# Designing a nanobody against the flagellar secretion chaperone FliS

The target was the flagellar secretion chaperone FliS from Myxococcota.

Target sequence: MTSPLISVTAAASKYRGVQLQTSSPAQLVVMLYDGILRFVTEAHAAIETDDRARMGDRVGRALAIVDELTATLDPKYAPELAENMTALYGFCKRRLYEANLHRDPQALADVKTAIVPLRDAFASISGK

Starting nanobody, numbered sequentially along the chain: EVQLVESGGGLVQAGGSLRLSCVASGITLGKPMMAWYRQPPGNERDWVATILINMPLYADSVKGRFTVSRDNAKNTLYLQMNSLEPEDTATYYCWDVETAIWGQGTLVTVSS

Predicted starting complex, target first:
Amino acid sequence: MTSPLISVTAAASKYRGVQLQTSSPAQLVVMLYDGILRFVTEAHAAIETDDRARMGDRVGRALAIVDELTATLDPKYAPELAENMTALYGFCKRRLYEANLHRDPQALADVKTAIVPLRDAFASISGK
Amino acid sequence: EVQLVESGGGLVQAGGSLRLSCVASGITLGKPMMAWYRQPPGNERDWVATILINMPLYADSVKGRFTVSRDNAKNTLYLQMNSLEPEDTATYYCWDVETAIWGQGTLVTVSS
Repeated sequence: MTSPLISVTAAASKYRGVQLQTSSPAQLVVMLYDGILRFVTEAHAAIETDDRARMGDRVGRALAIVDELTATLDPKYAPELAENMTALYGFCKRRLYEANLHRDPQALADVKTAIVPLRDAFASISGK
Repeated sequence: EVQLVESGGGLVQAGGSLRLSCVASGITLGKPMMAWYRQPPGNERDWVATILINMPLYADSVKGRFTVSRDNAKNTLYLQMNSLEPEDTATYYCWDVETAIWGQGTLVTVSS
């Protein structure tokens, strides 16, 4: 029987621009947020060039990262914070779906507005 | 209807202080997050500070000088700005994640 190996590394390999050369959990989270921001920016550019296939691909990649972040929340240590983070990620997913459905650059901008504070806060903690 | 109204901006000398307010109507402030952003003249909006429940977050450029807080009884978000620098000159906006609505902005000018 083959080894049952499912890893964050395998999931992360689906995210263009995210590198797995980090020494801390905070750096990994920053890389995931940077991935969302990169794919959202690329999706926006694809709207401007009327490239629906690329826009959908980039939105899908951003969605996958948001799903991973949601799945890794641990409600045991900070249940109120975990509940609020889940709601924040739910907002991001809804806006990403709307961007894909309506080619709406404002929906992509809203995702960036919500994620930048988290990305910058984790980067500050990681000592970078 | 849902509105966010910023106030408290004005002209201040470098080293001075200002307190900005963002009053919300038609929503209850704070969940899951609200943020302060600023737009310097001729530039894009930059993140300044965020309140996530009772956990404040700050951009590195304002850490130690600015304090974000809220008063639930007044449905108001605050930004206390101390040790202001000319680089802090911008229109300051509040943003609510639940509604994705921006306020109209309040202008802060810091003279050297």

All structures and outcomes here were computed from predicted interfaces, and none was measured.

## Step 1: T50D and L52S

The nanobody's T50, in CDR2, rested against target P117, while nearby L52 only grazed target M85. With both swapped, the modelled interaction got much weaker, and the starting design remained the baseline. No reliable binding pose emerged. A charge against the nonpolar proline ring may have been costly, but the two swaps could not be separated.

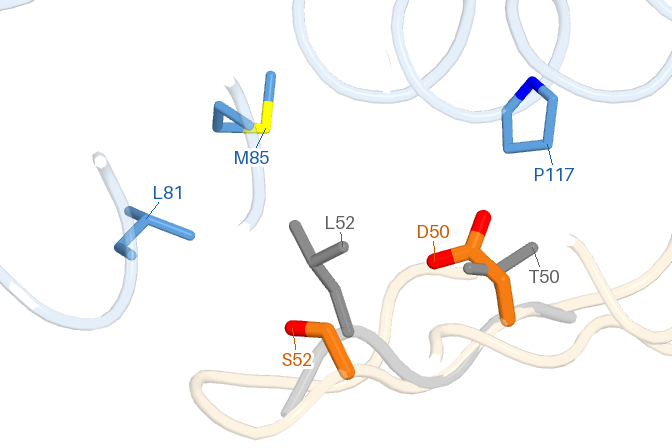
T50D and L52S, laid onto the earlier pose, with old side chains gray, new ones orange and target L81, M85 and P117 blue. The close-ups each come from a single predicted structure, whose polar contacts are dashed; some don't hold up in repeat predictions, and the text doesn't count them.

## Step 2: M55L

M55 in CDR2 lightly touched target L81. The leucine variant was predicted to bind more weakly and was dropped. L55 packed against target S7, so the contacts offered no clear explanation.

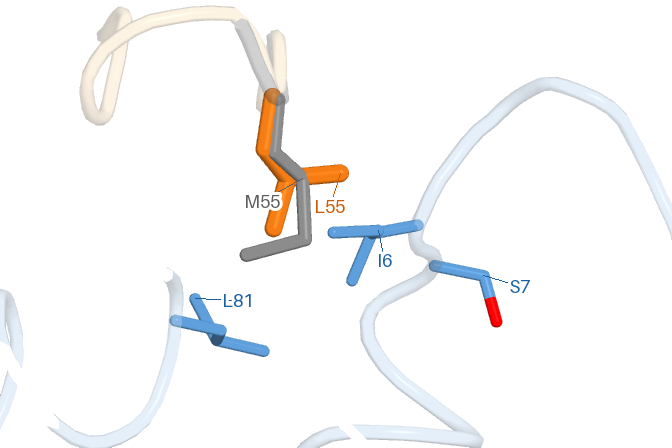
M55L near target I6, S7 and L81, with the old binder laid onto the new pose.

## Step 3: T50K

Lysine replaced the CDR2 threonine that lay against target P117. The modelled interface deteriorated sharply, and T50 stayed. The variant could not be placed with confidence. Since both charges had now fared badly here, although aspartate was never tried alone, the site probably suited a small, neutral side chain.

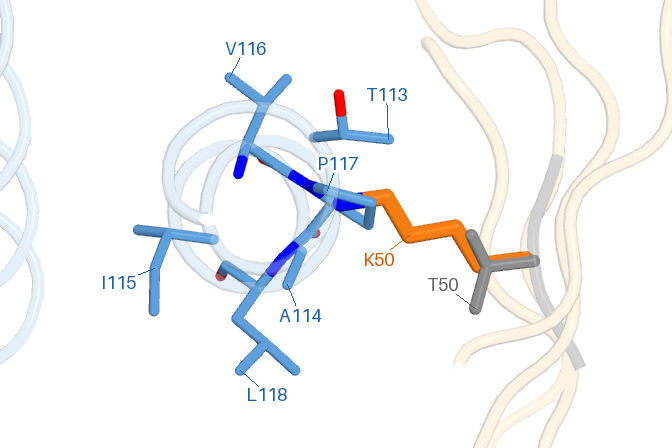
T50K laid onto the earlier pose, beside target residues T113 to L118.

## Step 4: L52Y and V97I

L52 in CDR2 skimmed target M85, and V97 in CDR3 packed against target F91. Together the swaps made the modelled interaction much weaker, leaving the baseline unchanged. There was no dependable pose to inspect, and this step alone could not show which swap was responsible.

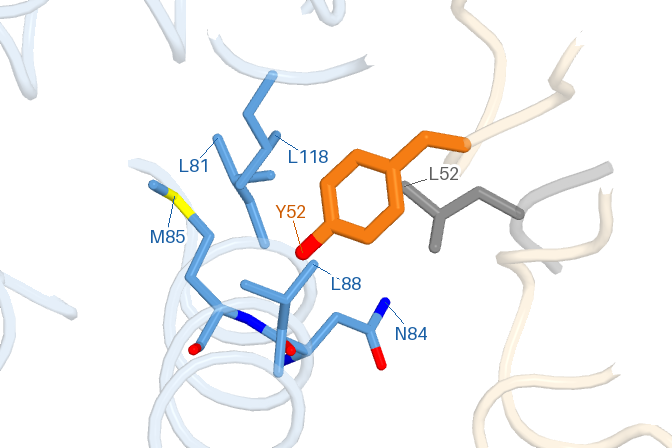
L52Y among target L81, N84, M85, L88 and L118.

## Step 5: L57D

L57 in CDR2 sat against target A121. With aspartate there, the nanobody was predicted to bind far more weakly, so leucine was kept. No convincing pose was found. A carboxylate facing alanine's methyl group would probably lose water without gaining a polar partner.

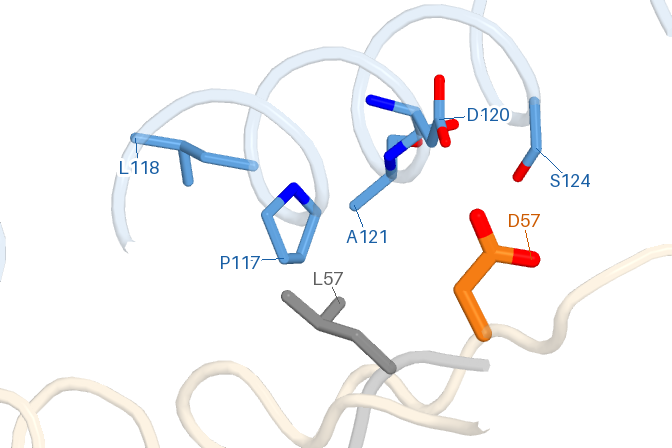
L57D near target P117, L118, D120, A121 and S124.

## Step 6: W95R

W95 in CDR3 contacted target F91, T113 and A114. Arginine made the modelled interface deteriorate severely and was rejected. The pose became uncertain, plausibly because a flexible, charged chain could not replace a broad aromatic ring on this largely nonpolar patch.

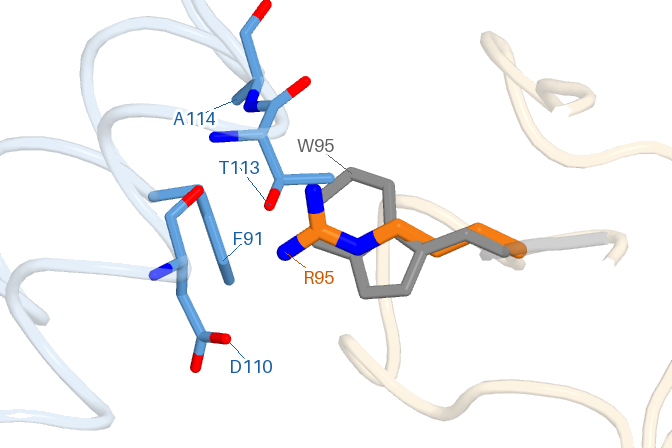
W95R laid onto the earlier pose, beside target F91, D110, T113 and A114.

## Step 7: L57M

Methionine took the place of the CDR2 leucine facing target A121. The modelled interaction became much weaker, and the baseline stood. As with aspartate, no trustworthy pose resulted. Hydrophobicity alone therefore seemed insufficient, and leucine's branched shape may have mattered.

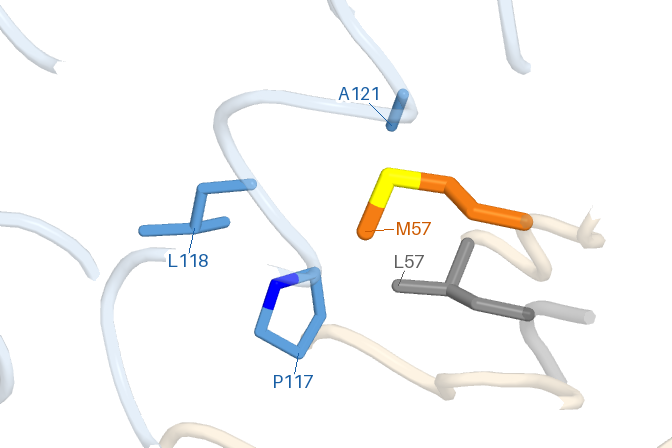
L57M beside target P117, L118 and A121.

## Step 8: V97I

The CDR3 valine touching target F91 was now swapped on its own. This design was predicted to bind more tightly and became the baseline. I97 kept the contact with F91 and also reached target L88, suggesting that its extra carbon extended the hydrophobic packing. In hindsight, this pointed to L52Y as the likely liability in step 4.

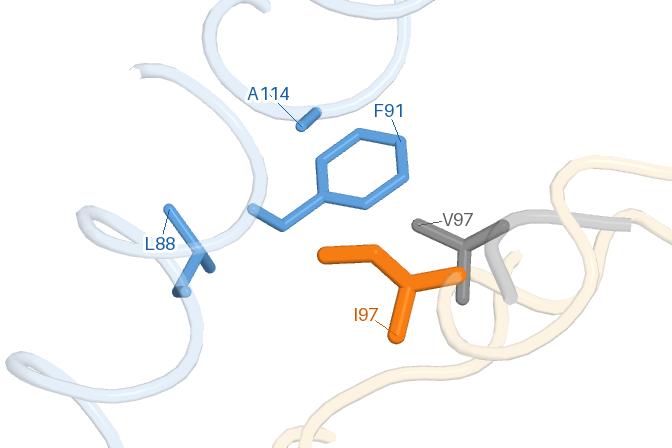
V97I beside target L88, F91 and A114.

## Step 9: M55L

In the baseline carrying I97, the nanobody's M55 brushed target S7 and L81. Leucine again made the modelled interaction weaker and was discarded. L55 retained only a light touch on L81. Both attempts hinted that a flexible, unbranched methionine fitted this spot better.

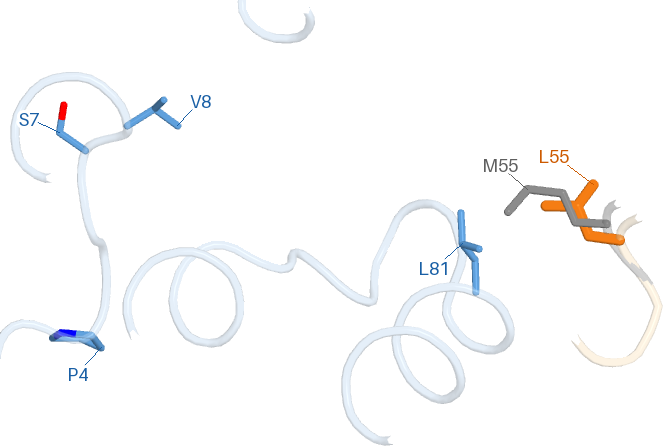
M55L near target P4, S7, V8 and L81.

## Step 10: M34T and I53L

M34 in CDR1 had no lasting contact with the target, while I53 in CDR2 leaned on target N84. The modelled interface improved, and both swaps joined the baseline.

L53 packed against target E80, L81 and N84. Elsewhere, the backbone of binder P32 gained a hydrogen bond to target N84, binder M33 reached target L118, and binder L52 settled against target M85. The loops may have seated more closely, but neither swap could be credited alone.

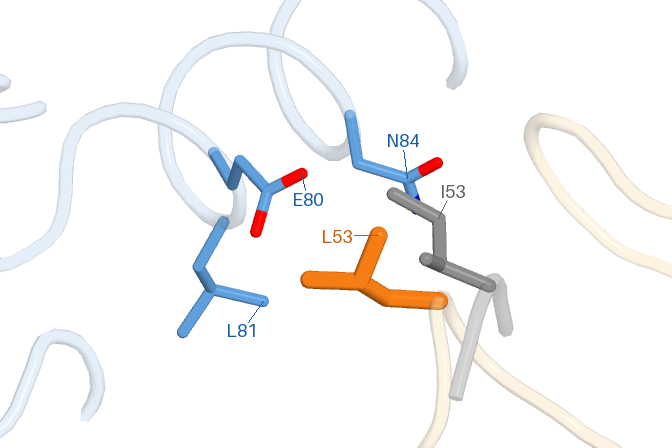
I53L beside target E80, L81 and N84.

## Step 11: P32L and A100P

P32 in CDR1 lay against target N84, A87 and L88, with a backbone hydrogen bond to N84. A100 in CDR3 touched target F91. The double swap was predicted to bind much more weakly and was not kept.

Both new side chains retained their packing partners, but the hydrogen bond vanished. Binder M33 also lost its packing with target P117, as did binder L52 with target M85. Because proline restricts the backbone, removing one or adding one could have reshaped the loops.

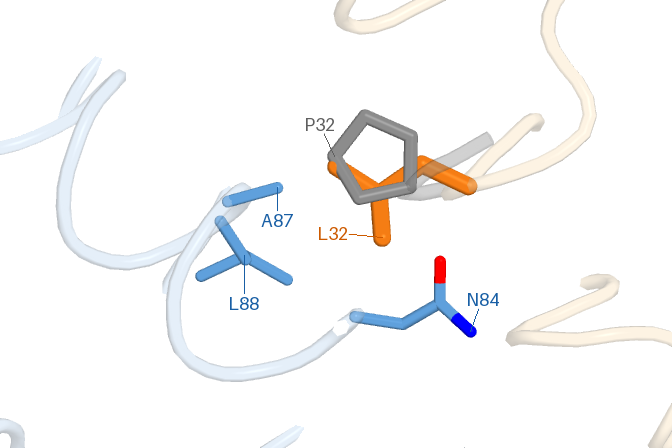
P32L beside target N84, A87 and L88.

## Step 12: W95P and I97W

In CDR3, W95 covered target F91, T113 and A114, and I97 met target L88 and F91. The modelled interface deteriorated greatly, so the baseline held. The variant had no reliable pose. Tryptophan at 97 apparently could not make up for its removal at 95, though backbone strain from proline or crowding at 97 might also have contributed.

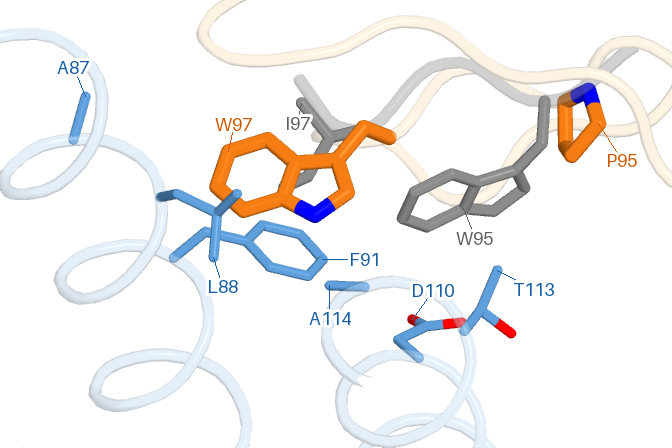
W95P and I97W laid onto the earlier pose, near target A87, L88, F91, D110, T113 and A114.

## Step 13: L53G

This swap removed the CDR2 side chain that packed against target E80, L81 and N84. The modelled interaction got stronger, and G53 entered the baseline.

G53 only grazed N84, but its neighbours engaged: L52 packed against target N84, N54 hydrogen-bonded to target E80, and M55 packed against target L81. Meanwhile, binder P32 lost its hydrogen bond to target N84 and its packing with target L88, and binder M33 lost target L118. Glycine's flexibility may have let CDR2 adopt a fit that isoleucine and leucine had hindered.

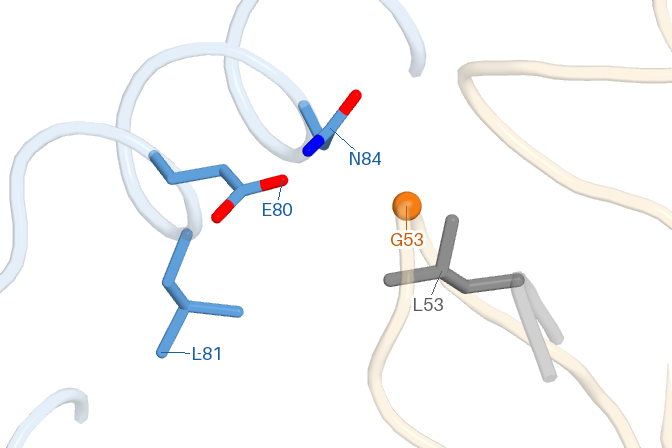
L53G beside target E80, L81 and N84.

## Step 14: K31H

K31 in CDR1 made only glancing contact with target E80. Histidine left predicted binding about the same, and lysine was retained. H31 had no persistent target contact, suggesting that any attraction between lysine and glutamate had contributed little.

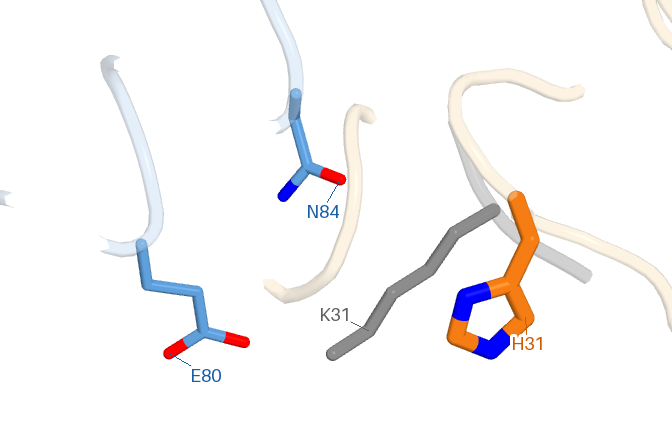
K31H near target E80 and N84.

## Step 15: L52M

L52 in CDR2 now rested against target L81 and N84. With methionine, the modelled interaction was essentially unchanged, and the swap was not adopted. M52 contacted target N84, M85 and L118, and binder K31 gained packing with N84. These gains perhaps just offset the lost contact with L81.

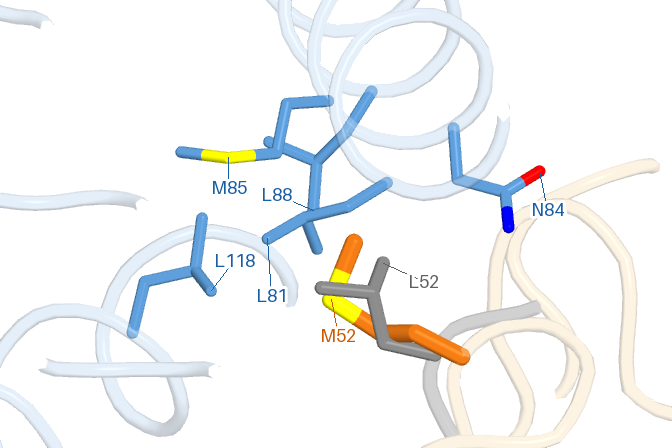
L52M among target L81, N84, M85, L88 and L118.

## Step 16: L52F

Phenylalanine replaced the same leucine, which lay against target L81 and N84. The modelled interface neither improved nor deteriorated appreciably, so L52 stayed. F52 reached target L81, N84, M85, L88 and L118, but binder M55 lost its packing with L81, possibly cancelling the benefit. Tolerance of this ring hinted that tyrosine's hydroxyl had been the trouble in step 4, although the baseline had changed since then.

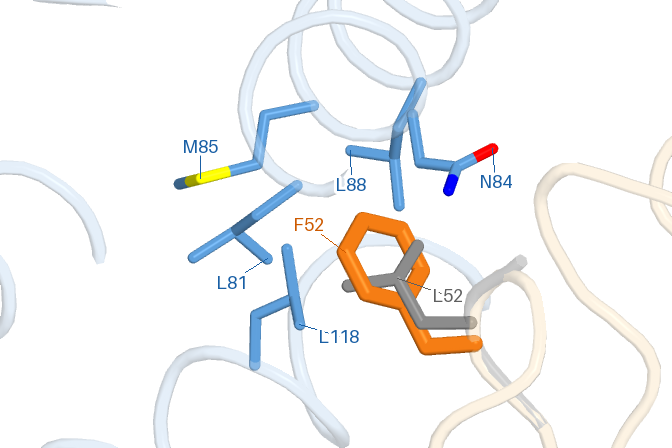
L52F among target L81, N84, M85, L88 and L118.

## What FliS wanted from a binder

The best design carried M34T, I53G and V97I, and was predicted to bind far more tightly than the starting nanobody.

Final sequence: EVQLVESGGGLVQAGGSLRLSCVASGITLGKPMTAWYRQPPGNERDWVATILGNMPLYADSVKGRFTVSRDNAKNTLYLQMNSLEPEDTATYYCWDIETAIWGQGTLVTVSS

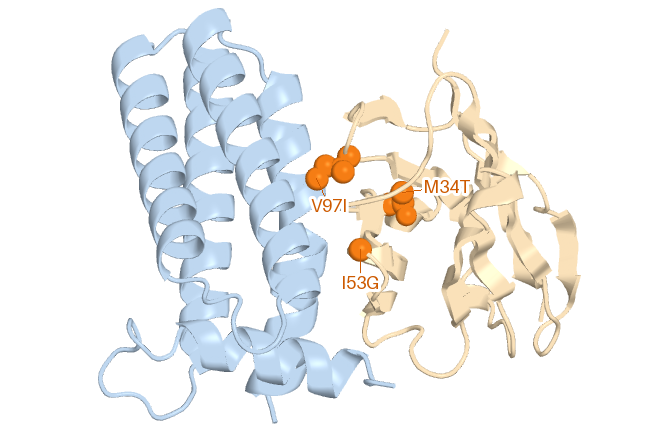
The final complex, with FliS pale blue, the nanobody pale orange and the side chains that differ from the start as orange spheres.

The predictions favored nonpolar packing against the target's helices. In CDR3, this meant an aromatic W95 over target F91, T113 and A114, with isoleucine at 97 spanning target L88 and F91. In CDR2, they favored a small, neutral T50 against target P117, leucine at 57 against target A121, and methionine at 55 against target S7 and L81. Glycine was preferred at 53, next to the hydrogen bond from binder N54 to target E80. Binder position 52 accepted leucine, methionine or phenylalanine.

The nanobody's framework also took part, though it was never varied. Y37 and W102 met target T113, W47 lay against target P117 and D120, and D60 and K63 hydrogen-bonded to target S124.

The predictions argued against charges at binder positions 50, 57 and 95, the seemingly mild L57M and M55L, and probably tyrosine at 52. They also disfavored the paired swaps that removed or introduced loop prolines. Extra contacts from one side chain did not guarantee tighter predicted binding, since neighbouring residues could gain or lose contacts too.